Sequence changes in a minibinder against a DUF4240 domain protein

The target, a DUF4240 domain-containing protein from Actinomycetes: MMPSDFWSVIGSNVITSRADVTAALDRVEQRLRELDPPDLVAFEGQLDQNLDALDLSSLASIPVELAGGLVLEQTTDHFLYARCACLLAGRETARSVLEESERFSDFVAPALQSAESLLYLARKEYEKRTGEPMS

The starting binder, 86 residues long: QSDSKLIRLVLEVVSKLLPKAGGKSDELRDKIVEKVLEFIREYRENKGSRRDGIQLIFDIVDEIEKLIEEEEEEERRARREREERD

Here is the predicted structure of the unmutated complex.
């Protein structure tokens, strides 16, 4: 596999439900299996950069609305998982959220927290193929 | 104490979600209660952060909704199978 940018691995995905997150993660995992170990390291670095670009107070301050009208602030962990969900949606969605922060509200539902798995996919694949942790 | 307030909030959230399971099997309700107790126990064993405490709420909501969705999908699948036989 030629080196591909981060967004080629992510693709473009509809992210509105728990099932959508699972499907998106499966697609990313399949594409990562096609990368050699240096490209897995590159993907991990680009993931960190894109998560950091979304580490904005305007996004972190968006509330989580729960059943029964309960409204809670995002925790640090929850905000990380919501950013993972946003990135899984793809480049255009991430760009639109940076331009219009209220669009991030689509990603704060607790049902989307399994997007956390995005953090581990490249590292798990790297260890599977090399027998060593990705440092 | 913040733990007491957190546990009350957990119970409030569970009370708002549990009625969605009210027309479902006793097995589903037992699974929900078991999971809530597991999350609370794990929180107590690892307590030391307020962020972890509010995150407990999000984890519990995610799990309860997942269990209800799985039960609803089973019911839809069973209904489709009966209709295909008839």

The site on the target includes strand residues Val64, Leu66, Ala67, Leu70 and Leu72, loop residues Gly68 and Glu73 to Thr75, and helical residues Arg18, Thr76 to His78, Pro110, Ala111 and Gln113. The binder faces it with helices 1 and 3. Every structure and effect on binding described here comes from computation, not experiment. Each mutant is made from, and compared with, the working design, meaning the best binder so far.

1. What is the predicted effect of Phe58→Glu with Lys66→Leu on binding? Strongly negative. Phe58, on helix 3, nestles among target Val64, Leu72, Thr75, His78 and Pro110, while Lys66 rests against target Arg18. The mutant has no reliable bound structure. Putting a charge into those largely nonpolar surroundings is a plausible cause, though the other mutation may contribute.

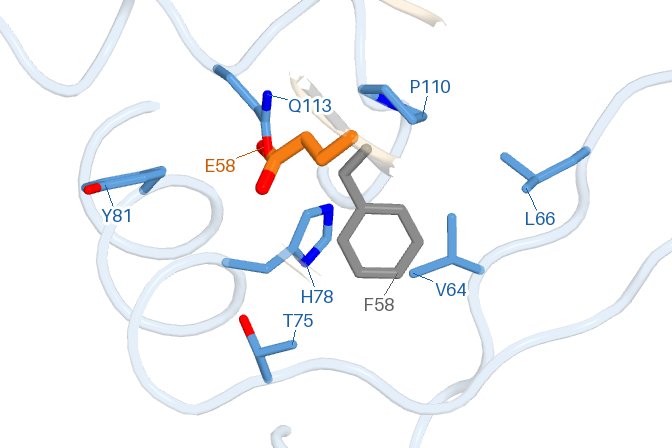
Phe58→Glu overlaid on the working design's pose near target Val64, His78 and Pro110, with the old side chain gray, the new one orange and target residues blue. Throughout, dashed lines are the polar contacts of just the one model drawn; the text follows the consensus of the predictions, so the two can differ.

2. With Lys20→Ile and Val61→Trp, would the binder lose grip? Yes, its grip is predicted to loosen. On helix 1, Ile20 gives up the lysine's faint contact with target Ala67. On helix 3, Trp61 keeps the valine's packing against target Leu66 and Pro110 and adds Ala67, but binder Leu9 loses target Leu70. The bulky ring may shift how helix 1 sits.

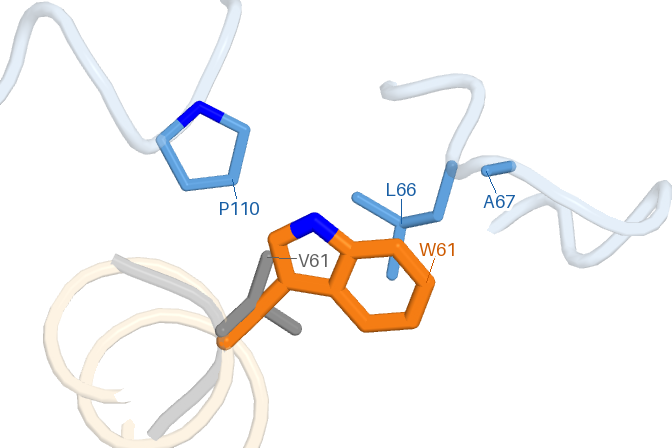
Val61→Trp beside target Leu66, Ala67 and Pro110.

3. Would a mutant with Gln55→Glu and Asp59→Val beat the working design? Probably not; it is predicted to fall far short, with no convincing placement on the target. Gln55 hydrogen-bonds to target Thr75, Gln113 and the His78 backbone, and neighboring Asp59 also bonds to Gln113. Glutamate cannot donate hydrogen bonds and brings negative charge near target Asp77, while valine's side chain forms none, so both may disrupt this network.

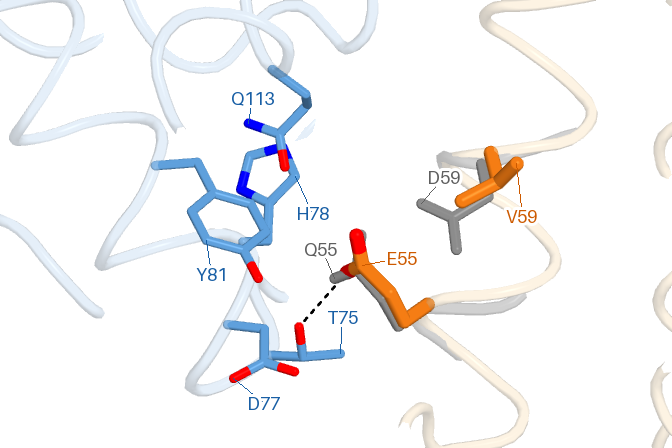
Gln55→Glu and Asp59→Val near target Thr75, Asp77, His78 and Gln113.

4. Should you expect Arg50→Tyr, Asp59→Ser and Asp62→Glu to boost binding? No, expect a decline. Asp62 forms a salt bridge and a backbone hydrogen bond with target Arg18 and packs against Pro110. The longer Glu62 trades these for a hydrogen bond to target Gln113, which Ser59 now only grazes. Position 50 has no lasting contact either way. Keeping the charge at 62 does not preserve the salt bridge, suggesting that length matters too.

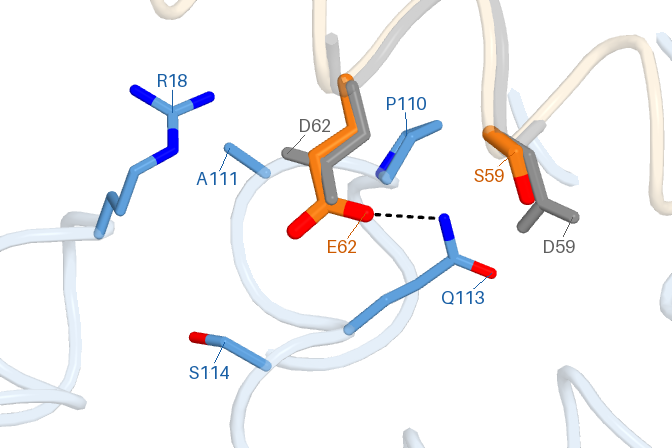
Asp62→Glu and Asp59→Ser near target Arg18, Pro110 and Gln113.

5. How do Phe58→Trp and Glu69→Tyr affect predicted binding? Very badly, and no dependable complex emerges. Tryptophan is aromatic but may be too large for the space Phe58 fills. Further along helix 3, tyrosine removes the charge behind Glu69's salt bridge to target Arg18. Either could be responsible.

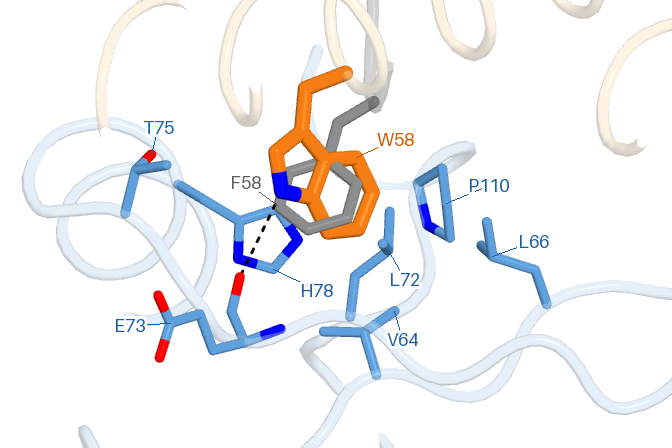
Phe58→Trp among target Val64, Leu66, Leu72, His78 and Pro110.

6. Would Arg51→Ile with Glu65→Ala weaken the binder's hold? Yes, the modelled hold weakens greatly, leaving the binding position uncertain. Yet Arg51 has no steady partner on the target, and Glu65 only brushes target Arg18 and Ala111. The contacts do not explain so large a loss from these helix 3 mutations.

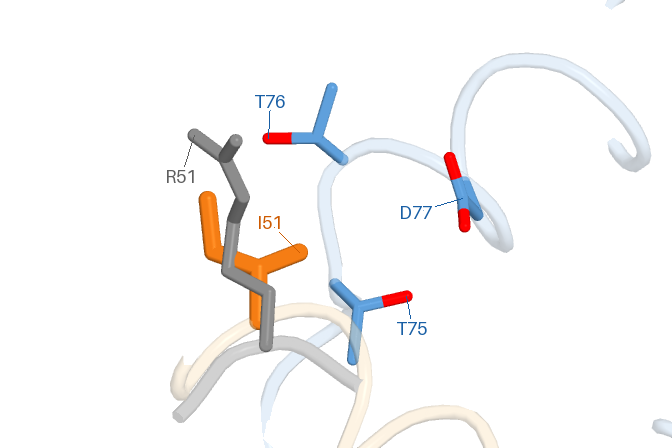
Arg51→Ile overlaid on the working design's pose, near target Thr75, Thr76 and Asp77.

7. If built, would Leu9→Phe with Phe58→His outdo the working design? Probably not; it is computed to be far weaker and finds no trustworthy fit. Leu9, on helix 1, packs against target Leu70, where phenylalanine would need more room. Histidine keeps a ring at 58, but a smaller, more polar one that may suit the hydrophobic surface poorly.

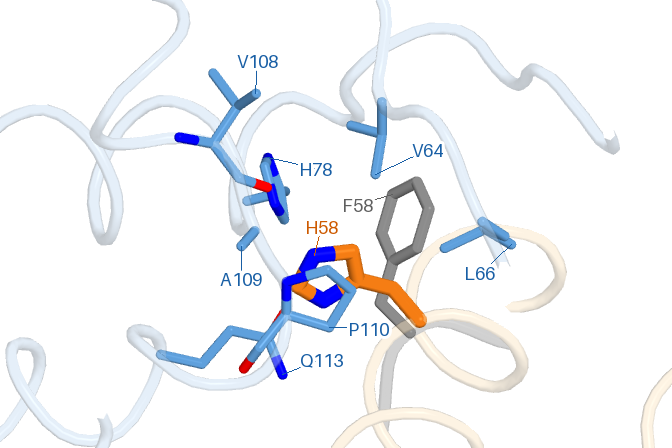
Phe58→His overlaid on the working design's pose, near target Val64, Leu66, His78 and Pro110.

8. Are Phe58→Asn and Asp62→Leu likely to improve binding? No, expect a steep decline, with no credible docked structure. Asparagine lacks the broad nonpolar face that Phe58 presents, and leucine cannot replace Asp62's salt bridge to target Arg18. Each puts the opposite kind of chemistry where the original seems well matched.

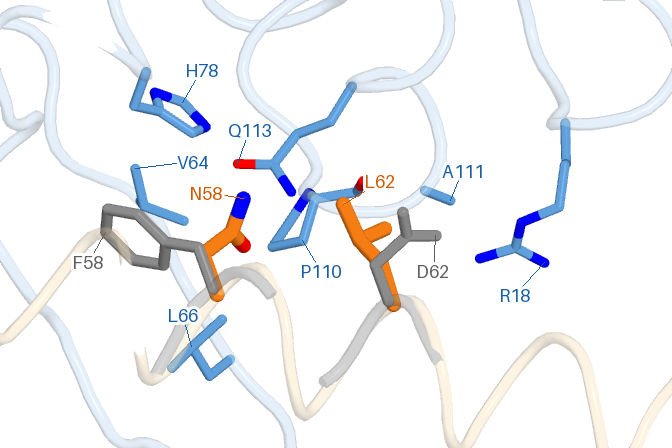
Phe58→Asn and Asp62→Leu overlaid on the working design's pose, near target Arg18, Val64, His78 and Pro110.

9. What do Val13→Trp, Gln55→Tyr and Glu69→Gln do to predicted binding? They reduce it sharply, and the complex cannot be modelled with confidence. Large rings replace Val13, which just reaches target Leu70, and Gln55, which is hydrogen-bonded between target Thr75 and Gln113. Gln69 also removes a charge facing target Arg18. Crowding and the missing salt bridge are both possible causes.

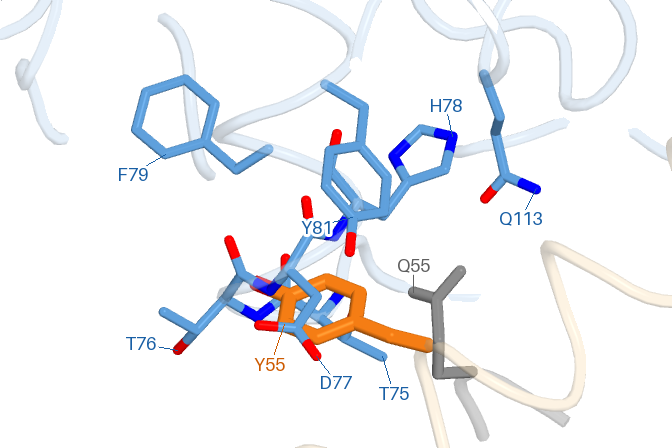
Gln55→Tyr overlaid on the working design's pose, near target Thr75, Asp77, His78 and Gln113.

10. Would Phe58→Asn, Asp62→Asn and Lys66→Leu cost the binder its grip? Yes, the predicted grip is far looser, and no clear binding mode remains. Asn62 keeps aspartate's shape without its charge, and binder Leu66 replaces the lysine lying against target Arg18. Since the Phe58 ring is gone as well, this mutant says little about either of those milder mutations alone.

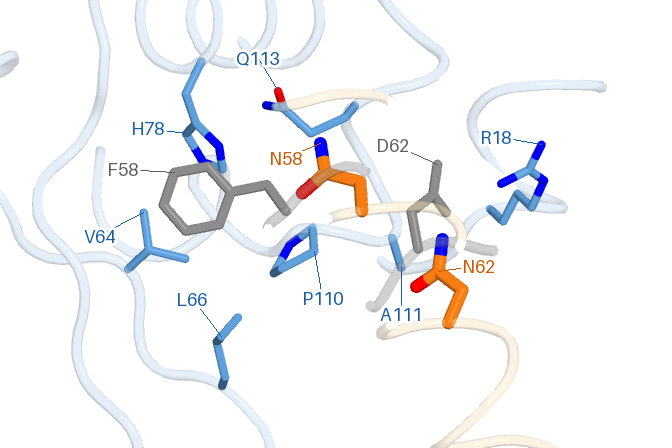
Phe58→Asn and Asp62→Asn near target Arg18, Val64, His78 and Pro110.

11. Could Gln55→Asn, Asp59→Ala and Glu69→Pro together surpass the working design? Probably not; the prediction is far worse and gives no settled pose. The shorter Asn55 may not span target Thr75 and Gln113, and Ala59 has no polar group to offer Gln113. Proline removes the charge at 69 and may also distort helix 3.

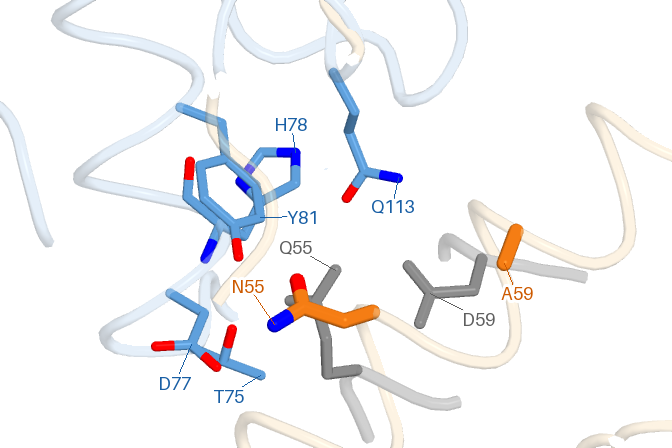
Gln55→Asn and Asp59→Ala overlaid on the working design's pose, near target Thr75, His78 and Gln113.

12. Should you expect tighter binding from Leu9→Glu and Val61→Ala? No, expect it to weaken. Glu9 loses the leucine's packing against target Leu70, and Ala61 lets go of target Pro110 and scarcely reaches Leu66. Elsewhere, binder Leu17 gains target Ala67 and Ile54 gains Glu73, while Phe58 loses Thr75. Thinner hydrophobic packing is the likely cost.

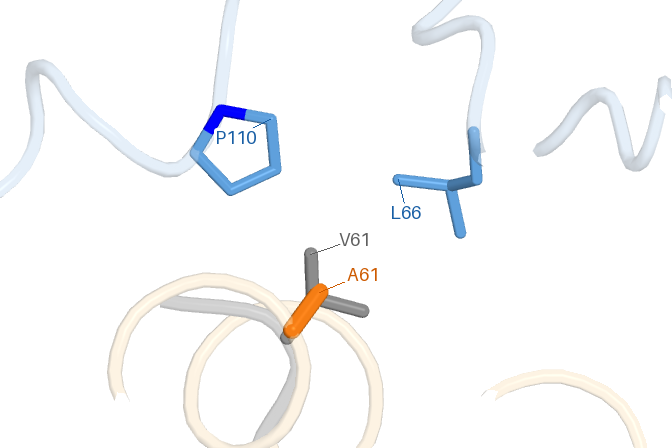
Val61→Ala beside target Leu66 and Pro110.

13. What is the computed effect of Glu12→Phe, Arg51→Glu and Ile64→Val? Positive, and this mutant becomes the working design. None of the old residues holds a steady target contact. Now Phe12, on helix 1, packs against target Gly68, whose lack of a side chain leaves room for a ring. Glu51 lies against target Thr75 and hydrogen-bonds to both the side chain and backbone of Thr76. Binder Val64 stays clear of the target, while Ile54 gains target Glu73 and Phe58 loses Thr75. The new contacts at 12 and 51 probably help, though their shares cannot be separated.

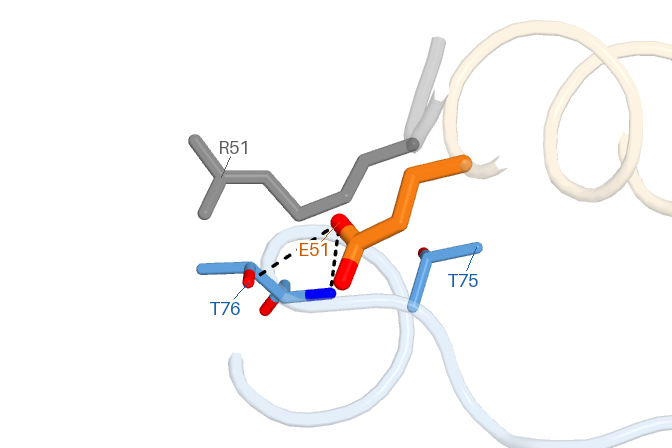
Arg51→Glu beside target Thr75 and Thr76.

14. With Gln55→Arg, Phe58→Tyr and Glu69→Gln, would the grip slacken? Yes, it is predicted to slacken. Tyr58 keeps the ring's packing and adds a hydrogen bond to the backbone of target Glu73. Arg55 trades glutamine's hydrogen bonds for a salt bridge to target Asp77. Gln69 touches target Ala19 instead of pairing with Arg18, which also loses its backbone bond with binder Asp62 and has the like-charged Lys66 close by. These losses seem to outweigh the gains.

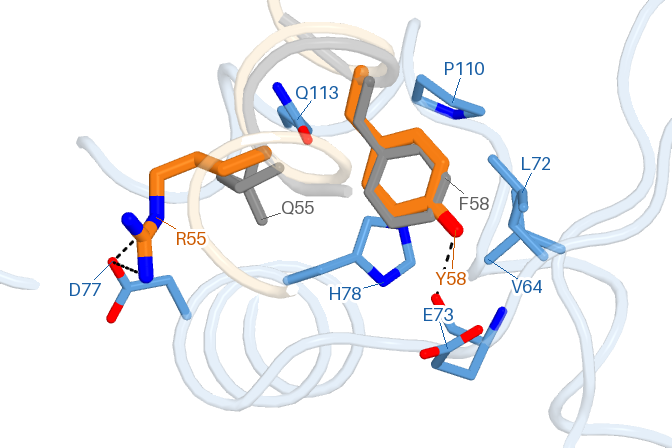
Phe58→Tyr and Gln55→Arg near target Leu72, Glu73, Asp77, His78 and Gln113.

15. Would Glu51→Asp with Asp62→Gly bind better than the working design? Probably not; it is expected to fall short. Asp51, one carbon shorter, loses the contacts with target Thr75 and Thr76, suggesting that glutamate's reach matters. Gly62 keeps the backbone hydrogen bond to target Arg18 but loses the salt bridge and the packing against Pro110. New contacts from binder Phe58 to target Thr75 and Gln113 apparently do not compensate.

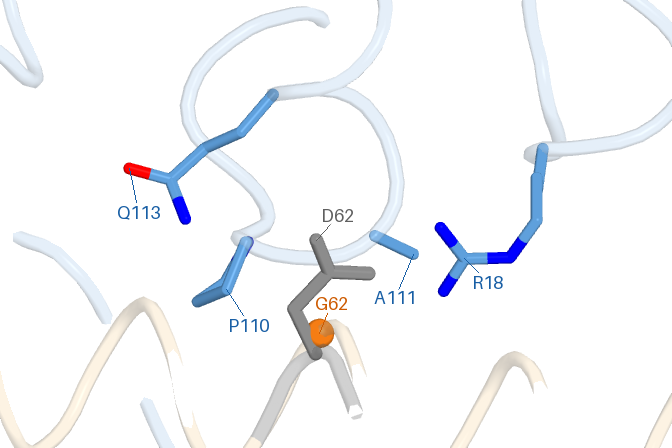
Asp62→Gly near target Arg18, Pro110 and Gln113.

16. Is a boost likely from Phe12→Ile and Glu69→Gln? No, a decline is predicted. Ile12 is hydrophobic but does not keep the ring's contact with target Gly68. Gln69 rests against target Arg18 and Ala19 but, being neutral, forms no salt bridge. The result suggests that the ring, the charge or both are worth keeping.

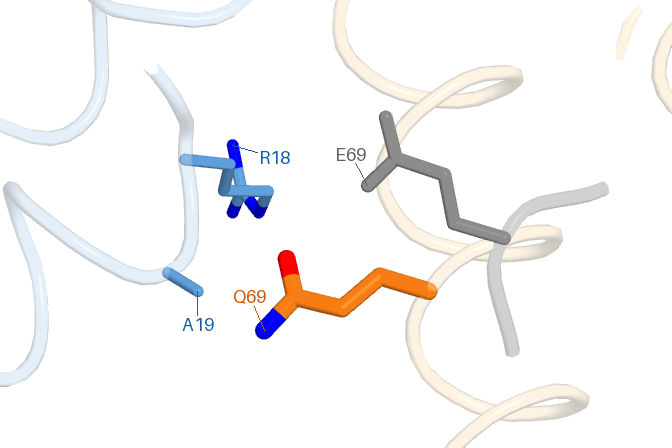
Glu69→Gln beside target Arg18 and Ala19.

17. Which way do Leu17→Met and Gln55→His move predicted binding? Down. On helix 1, Met17 only skims target Ala67, where leucine packs. His55 keeps the hydrogen bonds to target Thr75 and Gln113 and packs against Thr75, Asp77, His78 and Tyr81, but loses the bond to the His78 backbone. Binder Val13 and Glu51 also gain packing, so the contacts do not clearly account for the decline.

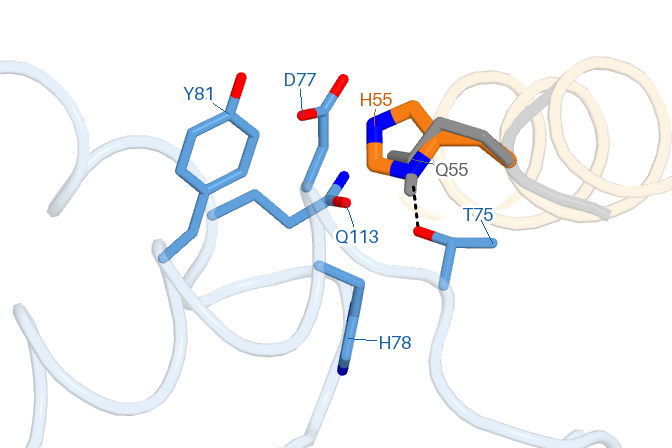
Gln55→His among target Thr75, Asp77, His78, Tyr81 and Gln113.

18. Would Phe39→Leu with Arg50→Glu loosen the binder's hold? No, the hold is predicted to tighten, and this mutant becomes the working design. Position 39, on helix 2, has no steady target contact before or after. Arg50, by now salt-bridged to target Glu73, gives way to a glutamate with no lasting partner, while binder Phe12 extends its packing to target Leu70. The benefit may be indirect, through better seating of helix 1, and the salt bridge appears dispensable.

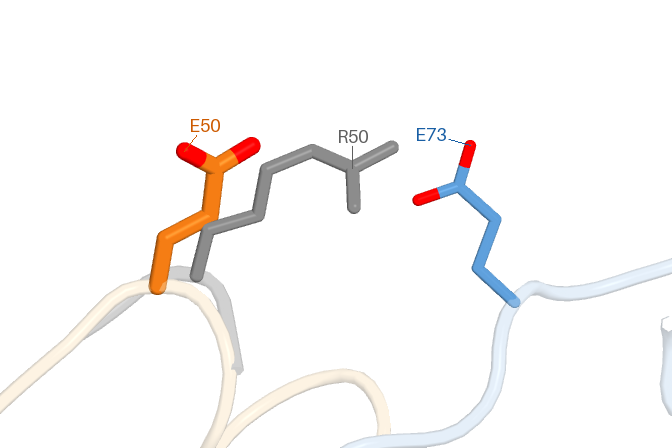
Arg50→Glu near target Glu73.

19. Would Lys16→Ala, Asn46→Lys and Ser49→Thr beat the working design? Probably not; they are predicted to be about even, so the working design stays. Ala16, on helix 1, keeps the lysine's contact with target Ala67 but loses Gly68. Positions 46 (helix 2) and 49 (a loop) remain off the interface. Binder Leu17 gains target Ala67 and Phe58 gains Thr75, perhaps offsetting the loss.

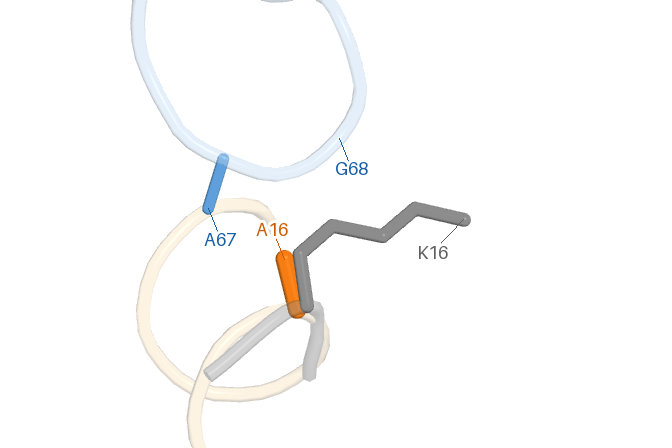
Lys16→Ala beside target Ala67 and Gly68.

The best design overall is mutant 18, predicted to bind better than the start and through a confidently modelled interface. It carries Glu12→Phe, Phe39→Leu, Arg50→Glu, Arg51→Glu and Ile64→Val.

Its sequence: QSDSKLIRLVLFVVSKLLPKAGGKSDELRDKIVEKVLELIREYRENKGSEEDGIQLIFDIVDEVEKLIEEEEEEERRARREREERD

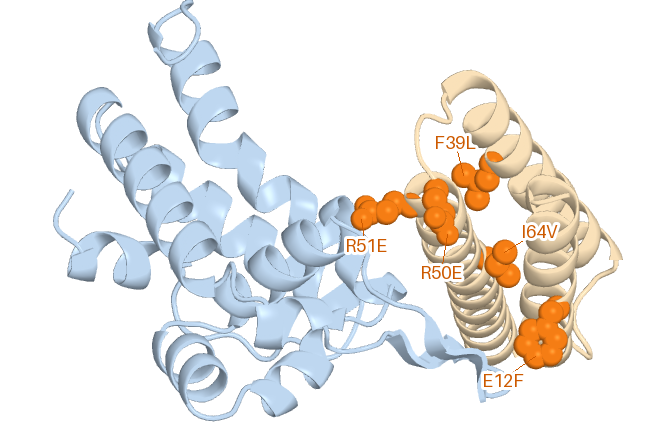
The whole final complex, with the target pale blue, the binder pale orange and the side chains that differ from the start as orange spheres.

Every mutant combines mutations, so preferences at single positions are inferences. The predictions favor a hydrophobic center on helix 3: Phe58 against target Val64, Leu66, Leu72, His78 and Pro110, flanked by Ile54, Ile57 and a mid-sized Val61. On helix 1, they favor Leu9 and an aromatic ring at 12 to cover target Leu70 and Gly68, while Lys16 appears replaceable.

Around that center, they favor polar side chains of the right length: Glu51 for target Thr76, Gln55 for Thr75 and Gln113, Asp59 for Gln113, and the acidic Asp62 and Glu69 for Arg18.

They weigh against small polar, charged or oversized residues at 58, where only tyrosine preserves the modelled packing. They also discourage replacing Gln55, resizing Val61, shortening Glu51, lengthening Asp62 or neutralizing the acids that face target Arg18, even when the mutation offers a new contact in return.